# Fitting a helical minibinder to an AbiEi antitoxin domain protein

The surface this binder covers combines a long loop with neighbouring helices, where hydrophobic side chains lie among charged ones. It belongs to the AbiEi antitoxin C-terminal domain-containing protein of Bacteroides cellulosilyticus, and the binder is a helical miniprotein of 72 residues.

Target sequence: MEDSISGKIRRRITKGRLGKIYFAKDFTDFGNDELINKALFRLEQNKVLVRLSHGIYLYPVIDKQLGLLYPAPDKIAKAIAKRDNARIIPTGSHAMNLLGLSTQVPMNVVYLTDGSPRKVNIGKRKILFKKTSPRNFEYKGKVIPLVVSALKEIGKENVSPDQMKQLEQILSQSEEKKILLNDANHAPAWIKKTILPLINKL

Starting binder: MKKLEKELKEALKTIKLQLKILEELLRYYAKEAPNMSLIDRLFLQSEIKQTINNIEKIAPSPVKEVIKELKQ

The predicted pose of the binder on its target:
Amino acid sequence: MEDSISGKIRRRITKGRLGKIYFAKDFTDFGNDELINKALFRLEQNKVLVRLSHGIYLYPVIDKQLGLLYPAPDKIAKAIAKRDNARIIPTGSHAMNLLGLSTQVPMNVVYLTDGSPRKVNIGKRKILFKKTSPRNFEYKGKVIPLVVSALKEIGKENVSPDQMKQLEQILSQSEEKKILLNDANHAPAWIKKTILPLINKL
Amino acid sequence: MKKLEKELKEALKTIKLQLKILEELLRYYAKEAPNMSLIDRLFLQSEIKQTINNIEKIAPSPVKEVIKELKQ
């Protein structure tokens, strides 16, 4: 026949943007899961796609100087979370870096999730989804849970004056004071004690 | 000289691509940042920073080599 499943999938991908992430479920209109996965494997073998993880493929931009250009880790993580109907919160050194509390760019980009744990390789870096308590997703806003994750990584005794100043700036530009106060009361006790004075100044 | 010229051309091609990406990100940020949540703004800022770092990683080496050649 004129069009194989691989040919149909290839046409849909090549009409799309370079750097787009595809999941096997994006092609269920062409056949069952076994046929689709086989076709995606063939497209990877033919170097049309790069496999990021099982069932997750990248339509790549390849640059002679920089090599394979991956989308930003946060874009990949958001796409996966959306597909999984899951929520994510950056954590660890990634949370610290996002908030400007550290200049180090982590090799392991870690997110807390209420979905399935996952590991995705992006070159030498990794995206890690770690399952966490539903309590971590019971904040009203999105800022305080990110701050909580960063402060847990820094540690109770290790928050510097420069980091406190940065936290004050982040909080001032973030969300309504009512939301920040409500969420601070949900945070662990020492974190609440650390950030509540900053929120009260707003 | 031929090797250096080729390396400079390839570096400039990559810089041009990264500058185009950066322009698109900055235009999107300017247009959409007032309507973004903080976390989405932080993700976009991180992507902008990564693009700038890509440019900086490439530019100093080819420029340094050219400057050395011109001064000799």
């Amino acid at each position: 026949m004129e069009d194989s499943i691989s040919g149909k999938i290839r046409r849909r991908i090549t009409k799309g943007r370079l750097g787009k992430i595809y999941f096997a479920k994006d092609f269920t209109d062409f056949g069952n899961d076994e046929l689709i996965n086989k076709a995606l494997f063939r497209l990877e073998q033919n170097k049309v796609l790069v496999r990021l993880s099982h069932g997750i493929y990248l339509y790549p931009v390849i640059d002679k100087q920089l090599g394979l250009l991956y989308p930003a880790p946060d874009k990949i993580a958001k796409a996966i979370a959306k597909r999984d109907n899951a929520r994510i919160i950056p954590t660890g050194s990634h949370a610290m870096n996002l908030l400007g509390l550290s200049t180090q760019v982590p090799m392991n980009v870690v997110y807390l999730t209420d979905g399935s744990p996952r590991k995705v390789n992006i070159g030498k870096r990794k995206i890690l989804f770690k399952k966490t308590s539903p309590r971590n997703f019971e904040y009203k806003g999105k800022v305080i849970p990110l701050v909580v994750s960063a402060l847990k990584e820094i540690g109770k005794e290790n928050v510097s004056p420069d980091q406190m100043k940065q936290l004050e700036q982040i909080l001032s530009q973030s969300e309504e004071k009512k939301i920040l106060l409500n969420d601070a009361n949900h945070a662990p006790a020492w974190i609440k004690k650390t950030i509540l004075p900053l929120i009260n100044k707003l | 000289m031929k090797k250096l010229e080729k390396e400079l051309k390839e570096a400039l091609k990559t810089i041009k691509l990264q500058l185009k990406i950066l322009e698109e990100l900055l235009r999107y940020y300017a247009k959409e940042a007032p309507n973004m949540s903080l976390i989405d703004r932080l993700f976009l800022q991180s992507e902008i920073k990564q693009t700038i770092n890509n440019i900086e990683k490439i530019a100093p080496s080819p420029v340094k080599e050219v400057i050395k050649e011109l001064k000799q």

All structures here are predicted, and the binding outcomes are computed from them, not measured. Each variant is made from the best design so far, and edits always refer to the binder.

## Helix 1 and the start of helix 2

The first variant combines L17F and L38Q. Binder L17, in helix 1, only grazes target D63, while L38, in helix 2, rests on target V143 and S174. With both installed, the binder is predicted to be far inferior. The model cannot place it reliably, so there are no new contacts to read. A polar glutamine may be a poor partner for the target's valine, but the larger ring at position 17 could also be responsible.

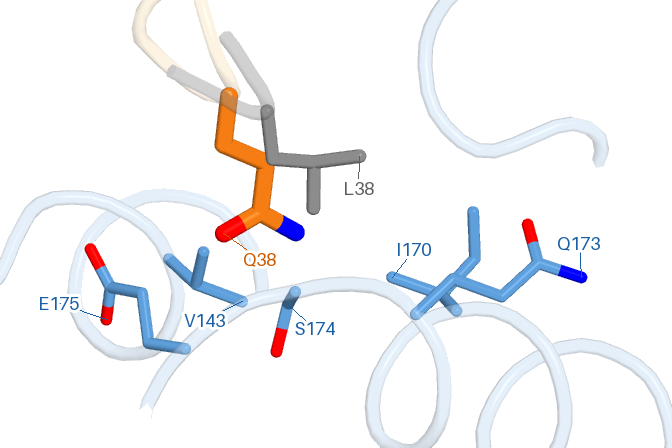
L38Q is shown near target V143, I170 and S174 with the variant laid onto the earlier pose, the old side chain gray, the new one orange and target residues blue. Here and below, any dashes link polar atoms that lie close in one sampled model; the text follows the consensus of the predictions, so the two can differ.

Next come A11L and L17Y, both in helix 1, where the original residues brush target Q65 and D63 respectively. Applied to the starting design, the pair is expected to disfavor binding. No dependable pose emerges. Both edits add bulk beside the target's loop, so crowding is one possibility: a light contact need not mean there is space to fill.

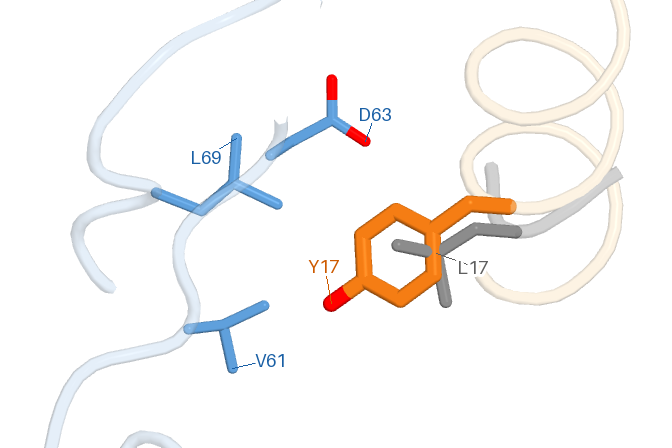
L17Y is overlaid on the earlier pose beside target V61, D63 and L69.

Another variant pairs L17F with L38R, again replacing the leucine near target D63 and the one on target V143 and S174. Should the binder carry these edits, its predicted affinity falls sharply. Its placement is uncertain too. Arginine would bring a charge to a partly hydrophobic spot, although the recurring L17F could account for the loss just as well.

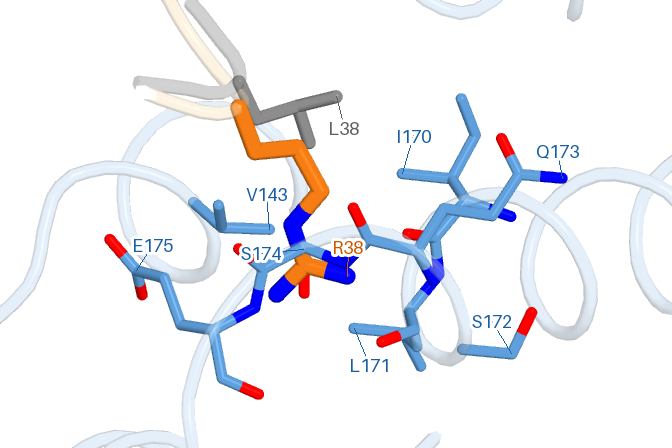
L38R is overlaid on the earlier pose among target V143, I170, S174 and E175.

L38V and R41Y both sit in helix 2. Binder L38 lies against target V143 and S174, and binder R41 donates a hydrogen bond to the backbone of target Q173. From what the model says, the pair likely diminishes binding a great deal. Without a trustworthy pose, I can only infer that valine, though hydrophobic, may lack leucine's reach, or that tyrosine cannot reproduce the backbone bond.

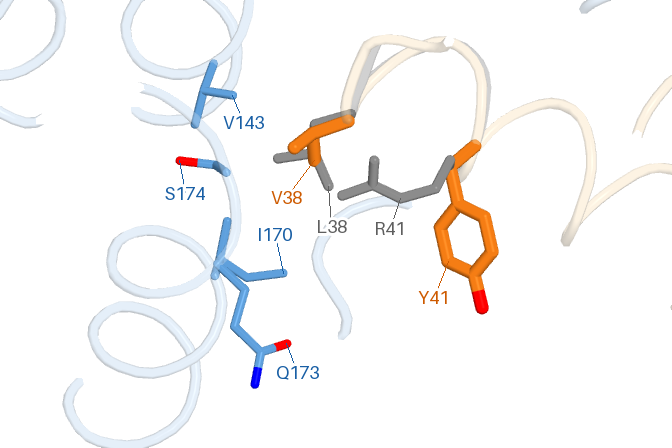
L38V and R41Y are shown with target V143, I170, Q173 and S174.

## The target's long loop and the helices beside it

A11K changes the helix 1 alanine that skims target Q65, and I58V trims a helix 2 isoleucine lying on target Q65 and L66. Following these edits, the binder is predicted to bind more strongly. Binder K11 now packs against target Q65, while V58 keeps both of isoleucine's partners. Lysine may offer useful reach with a tip that tolerates water, unlike the leucine tried there, but neither edit is tested alone. Both are carried forward.

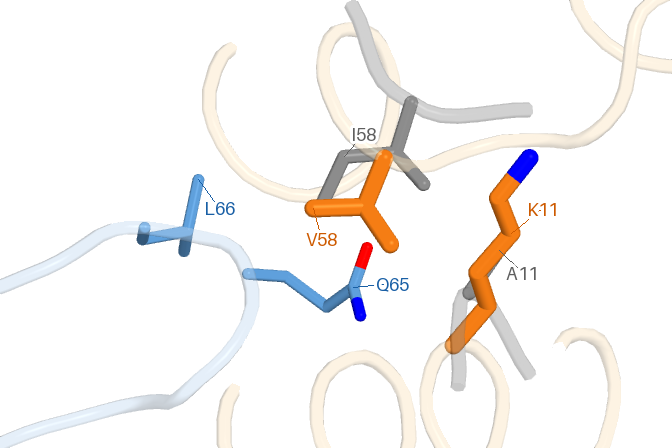
A11K and I58V are shown beside target Q65 and L66.

L42W and E47Q alter the middle of helix 2. Binder L42 touches target L98, and binder E47 lies against target A72 and K75, forming a salt bridge with the lysine. With these installed, the modelled binder is much poorer. It has no convincing position on the target. Tryptophan may be too large for the space, and glutamine gives up the charge that pairs with K75.

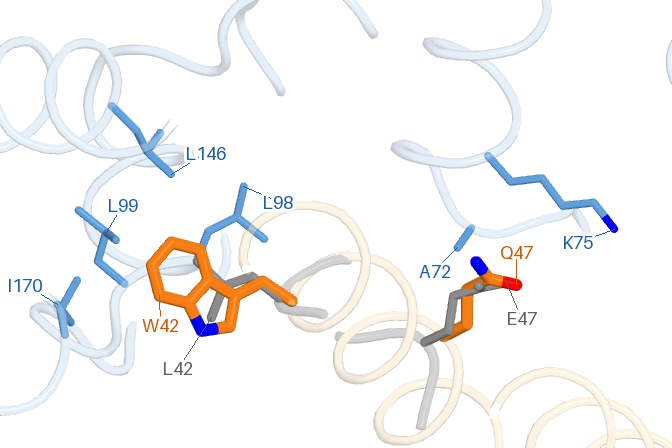
L42W and E47Q are shown with target A72, K75, L98 and L146.

The next variant carries E10I and R41E. In the best design so far, binder E10 makes only glancing contact with target K64 and Q65, while R41 still bonds to the backbone of target Q173. Applied to that design, the edits disfavor binding in the prediction. Binder I10 settles on target Q65 and binder Q50 gains a hydrogen bond to the backbone of target Y70, but E41 holds no lasting contact. Losing arginine's bond plausibly outweighs the gains, which would also fit the R41Y result.

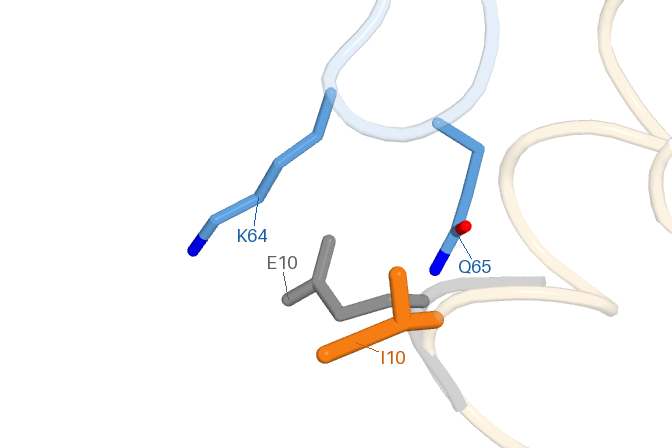
E10I is shown next to target K64 and Q65.

## Helix 2 against the target's helical face

I39V shortens a residue that leans on target K142, and F43Q replaces a ring lying across target D74, K78, P90 and L98. Following this pair, the binder is expected to bind more strongly, and both edits are kept. Binder V39 contacts target K142, V143 and L146, while Q43 stays on target D74 and L98 and hydrogen bonds to K78. Elsewhere, binder L38 reaches target I170, E10 regains the salt bridge to target K64 that it has in the starting design, and L42 leaves target L98.

An amide probably suits the charged D74 and K78 better than a phenyl ring does, and the smaller valine may let the helix seat differently. Their contributions cannot be separated.

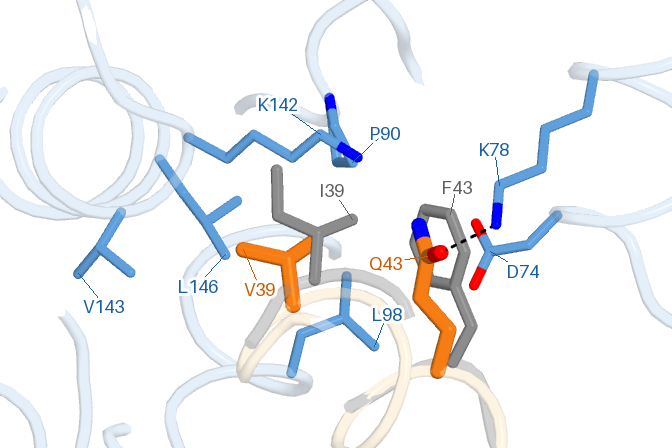
I39V and F43Q are shown with target D74, K78, L98, K142, V143 and L146.

L42F and Q43N follow. Binder L42 now rests on target I170, and Q43 touches target D74 and L98 while bonding to K78. Should the binder carry both edits, its computed affinity drops steeply. No reliable complex is available to inspect. Asparagine is one methylene shorter than glutamine and may miss its partners, while phenylalanine may crowd position 42, as suspected for tryptophan.

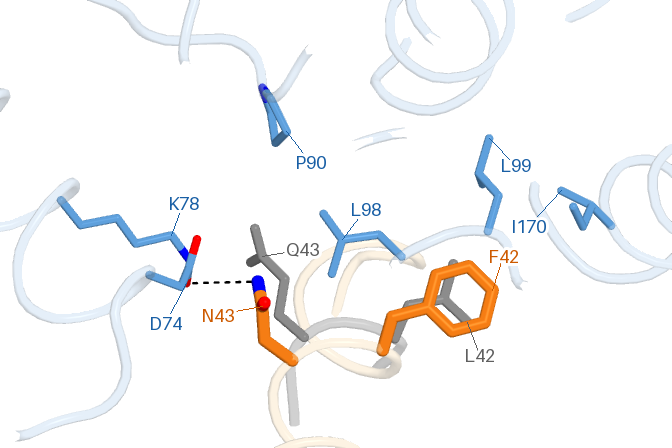
L42F and Q43N are shown among target D74, K78, L98 and I170.

V39W replaces the valine against target K142, V143 and L146, and D40Y replaces an aspartate paired with target K78. Judging by the model, these edits likely weaken binding severely. The binder's position is left unresolved. Two large rings may not fit along this stretch, and removing an acid near the target's lysines probably costs electrostatic attraction.

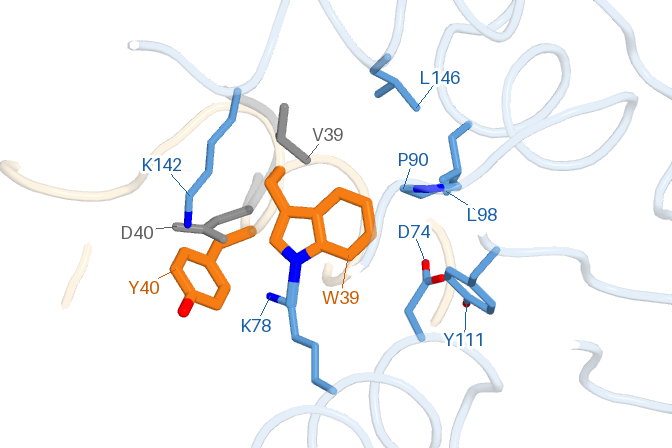
V39W and D40Y are shown with target K78, L98, K142 and L146.

S37Y changes a serine in the loop before helix 2 that just reaches target K142. Its companion, E47I, replaces the glutamate that touches target A72 and pairs with K75. With the two installed, the binder is predicted to be far weaker. Again the pose is too uncertain to read. Both variants that remove E47 fare badly, which suggests that glutamate is useful here, though each includes a new aromatic residue that could be to blame.

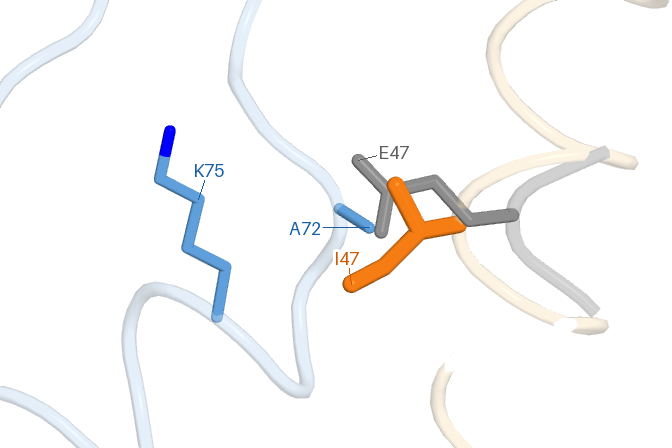
E47I is shown beside target A72 and K75.

## Along the target's loops and back to D74

L17A shrinks the helix 1 leucine that lightly touches target V61, D63 and L69. Q50H changes a helix 2 glutamine in faint contact with target Y70 and P73. Following these edits, the modelled binder binds more strongly, and this becomes the best design so far. Binder A17 packs against target L18 and V61, while H50 bonds to the backbone of target Y70 and lies on P71 and A72.

The contacts of helix 1 also shift. Binder I21 and E24 meet target R17, binder Q18 moves from target L66 to L69, and binder T14 lets go of target Q65 and L66. A small residue at position 17 may allow this reseating, consistent with the losses in variants carrying phenylalanine or tyrosine there. The histidine's new contacts could matter just as much.

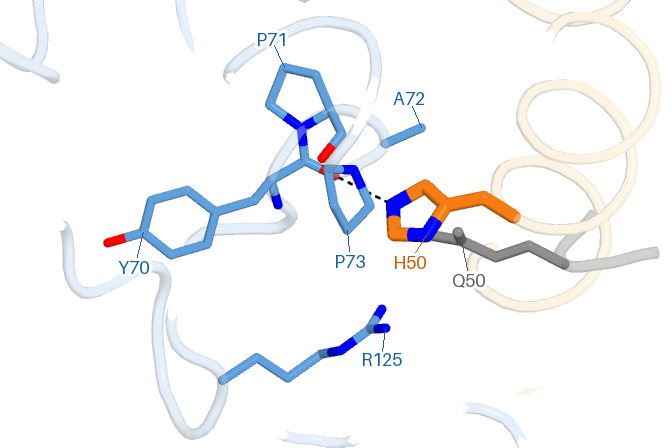
Q50H is shown with target Y70, P71, A72 and P73.

T14Y and Q18F sit one turn apart in helix 1. Binder T14 touches and hydrogen bonds to target D63, and Q18 rests on target L69. Applied to the best design so far, they are predicted to disfavor binding.

Binder Y14 spreads over target L18, V61, I62 and D63 and bonds to the I62 backbone, and F18 contacts target V61 and L69. Binder K11 pairs with target D63, K13 meets target L18, and H50 bonds to the backbone of target A72. Losing threonine's bond to D63, and binder A17's contact with target V61, may matter, but the contacts do not really explain the decline.

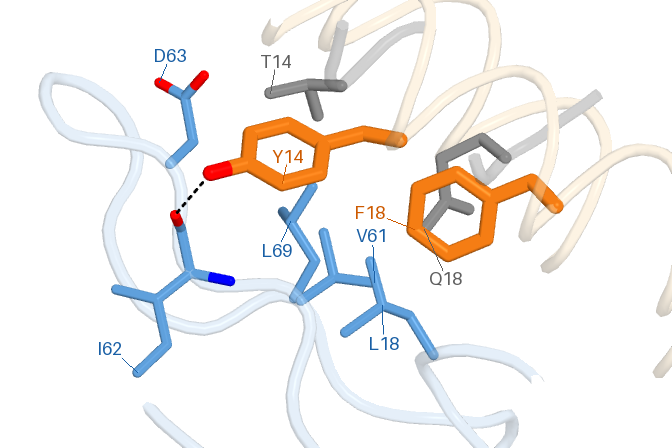
T14Y and Q18F are shown with target L18, V61, I62, D63 and L69.

Q43H replaces the glutamine that now hydrogen bonds to both target D74 and K78 and touches L98. V58N changes a valine only loosely in touch with target D63, L66 and L69. Should the binder carry these, its expected affinity falls. Binder H43 bonds to target D74 and packs against D74, K78 and P90, but lacks the K78 bond and the L98 contact. N58 stays as peripheral as valine, and binder K11 gains a salt bridge to target D63. The likeliest reading is that glutamine bridges the two charged residues better than histidine, though V58N may contribute.

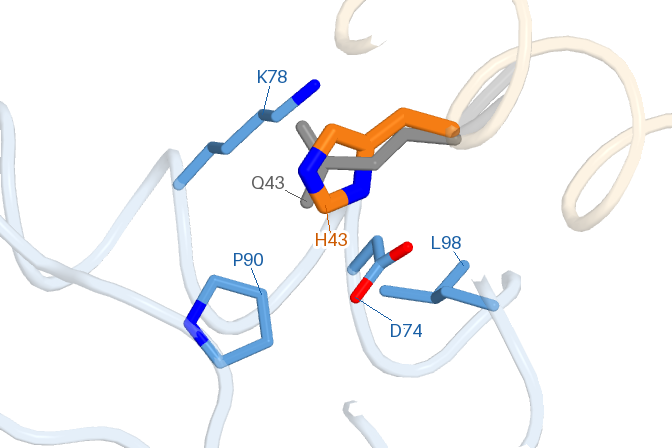
Q43H is shown among target D74, K78, P90 and L98.

E10D shortens the helix 1 glutamate that packs and forms a salt bridge with target K64, while E65N changes a helix 3 residue with no stable target contact. From what the model says, the pair likely has little effect on binding, and it is not carried forward. Binder D10 still touches target K64 without the salt bridge, and N65 remains out of steady contact. That bridge therefore seems to contribute little, as is common for ion pairs exposed to water.

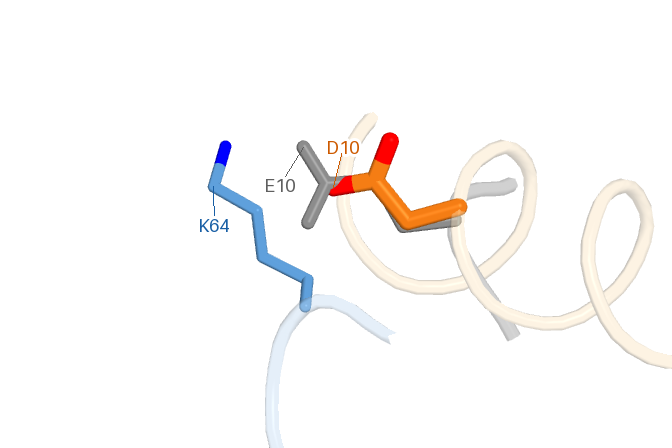
E10D is shown beside target K64.

## The whole interface

The best design overall carries A11K, L17A, I39V, F43Q, Q50H and I58V. It is predicted to bind far better than the start, with a confidently modelled interface.

Final binder: MKKLEKELKEKLKTIKAQLKILEELLRYYAKEAPNMSLVDRLQLQSEIKHTINNIEKVAPSPVKEVIKELKQ

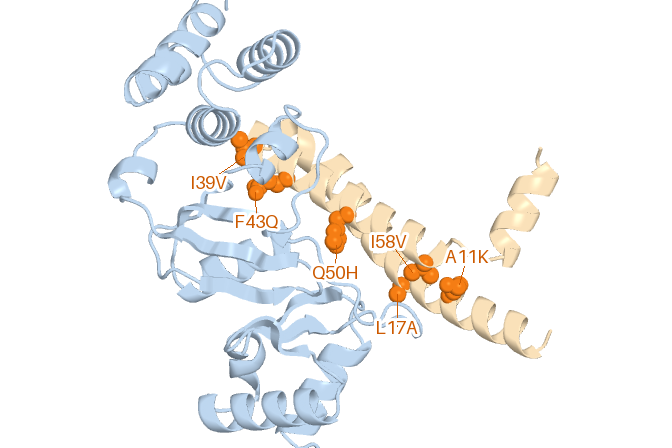
The final complex is shown with the target pale blue, the binder pale orange and side chains that differ from the start as orange spheres.

Because the edits come in pairs, preferences at single positions remain inferences. On binder helix 2, the predictions favor modest aliphatic side chains, with L38 against target V143, I170 and S174, V39 against target K142, V143 and L146, and leucine retained at 42. They favor polar groups of suitable reach nearby: Q43 bonding to target D74 and K78, and H50 to the backbone of target Y70. The charged binder residues D40, R41 and E47 also look worth keeping, although only D40 ends up in a salt bridge, with target K142, while E47 rests on target A72.

On helix 1, the favored arrangement has a small A17 against target L18 and V61, a polar T14 bonding to target D63, and I21 and the acidic E24 against target R17. Binder Q18 and N54 both rest on target L69, and position 10 appears to accept either acid.

The predictions argue against variants that shorten L38 or make it polar, trade Q43 for asparagine or histidine, or remove the charges at 40, 41 and 47. Most consistently, they discourage adding phenylalanine, tyrosine or tryptophan: every variant that introduces one is predicted to bind less well, even when it gains contacts.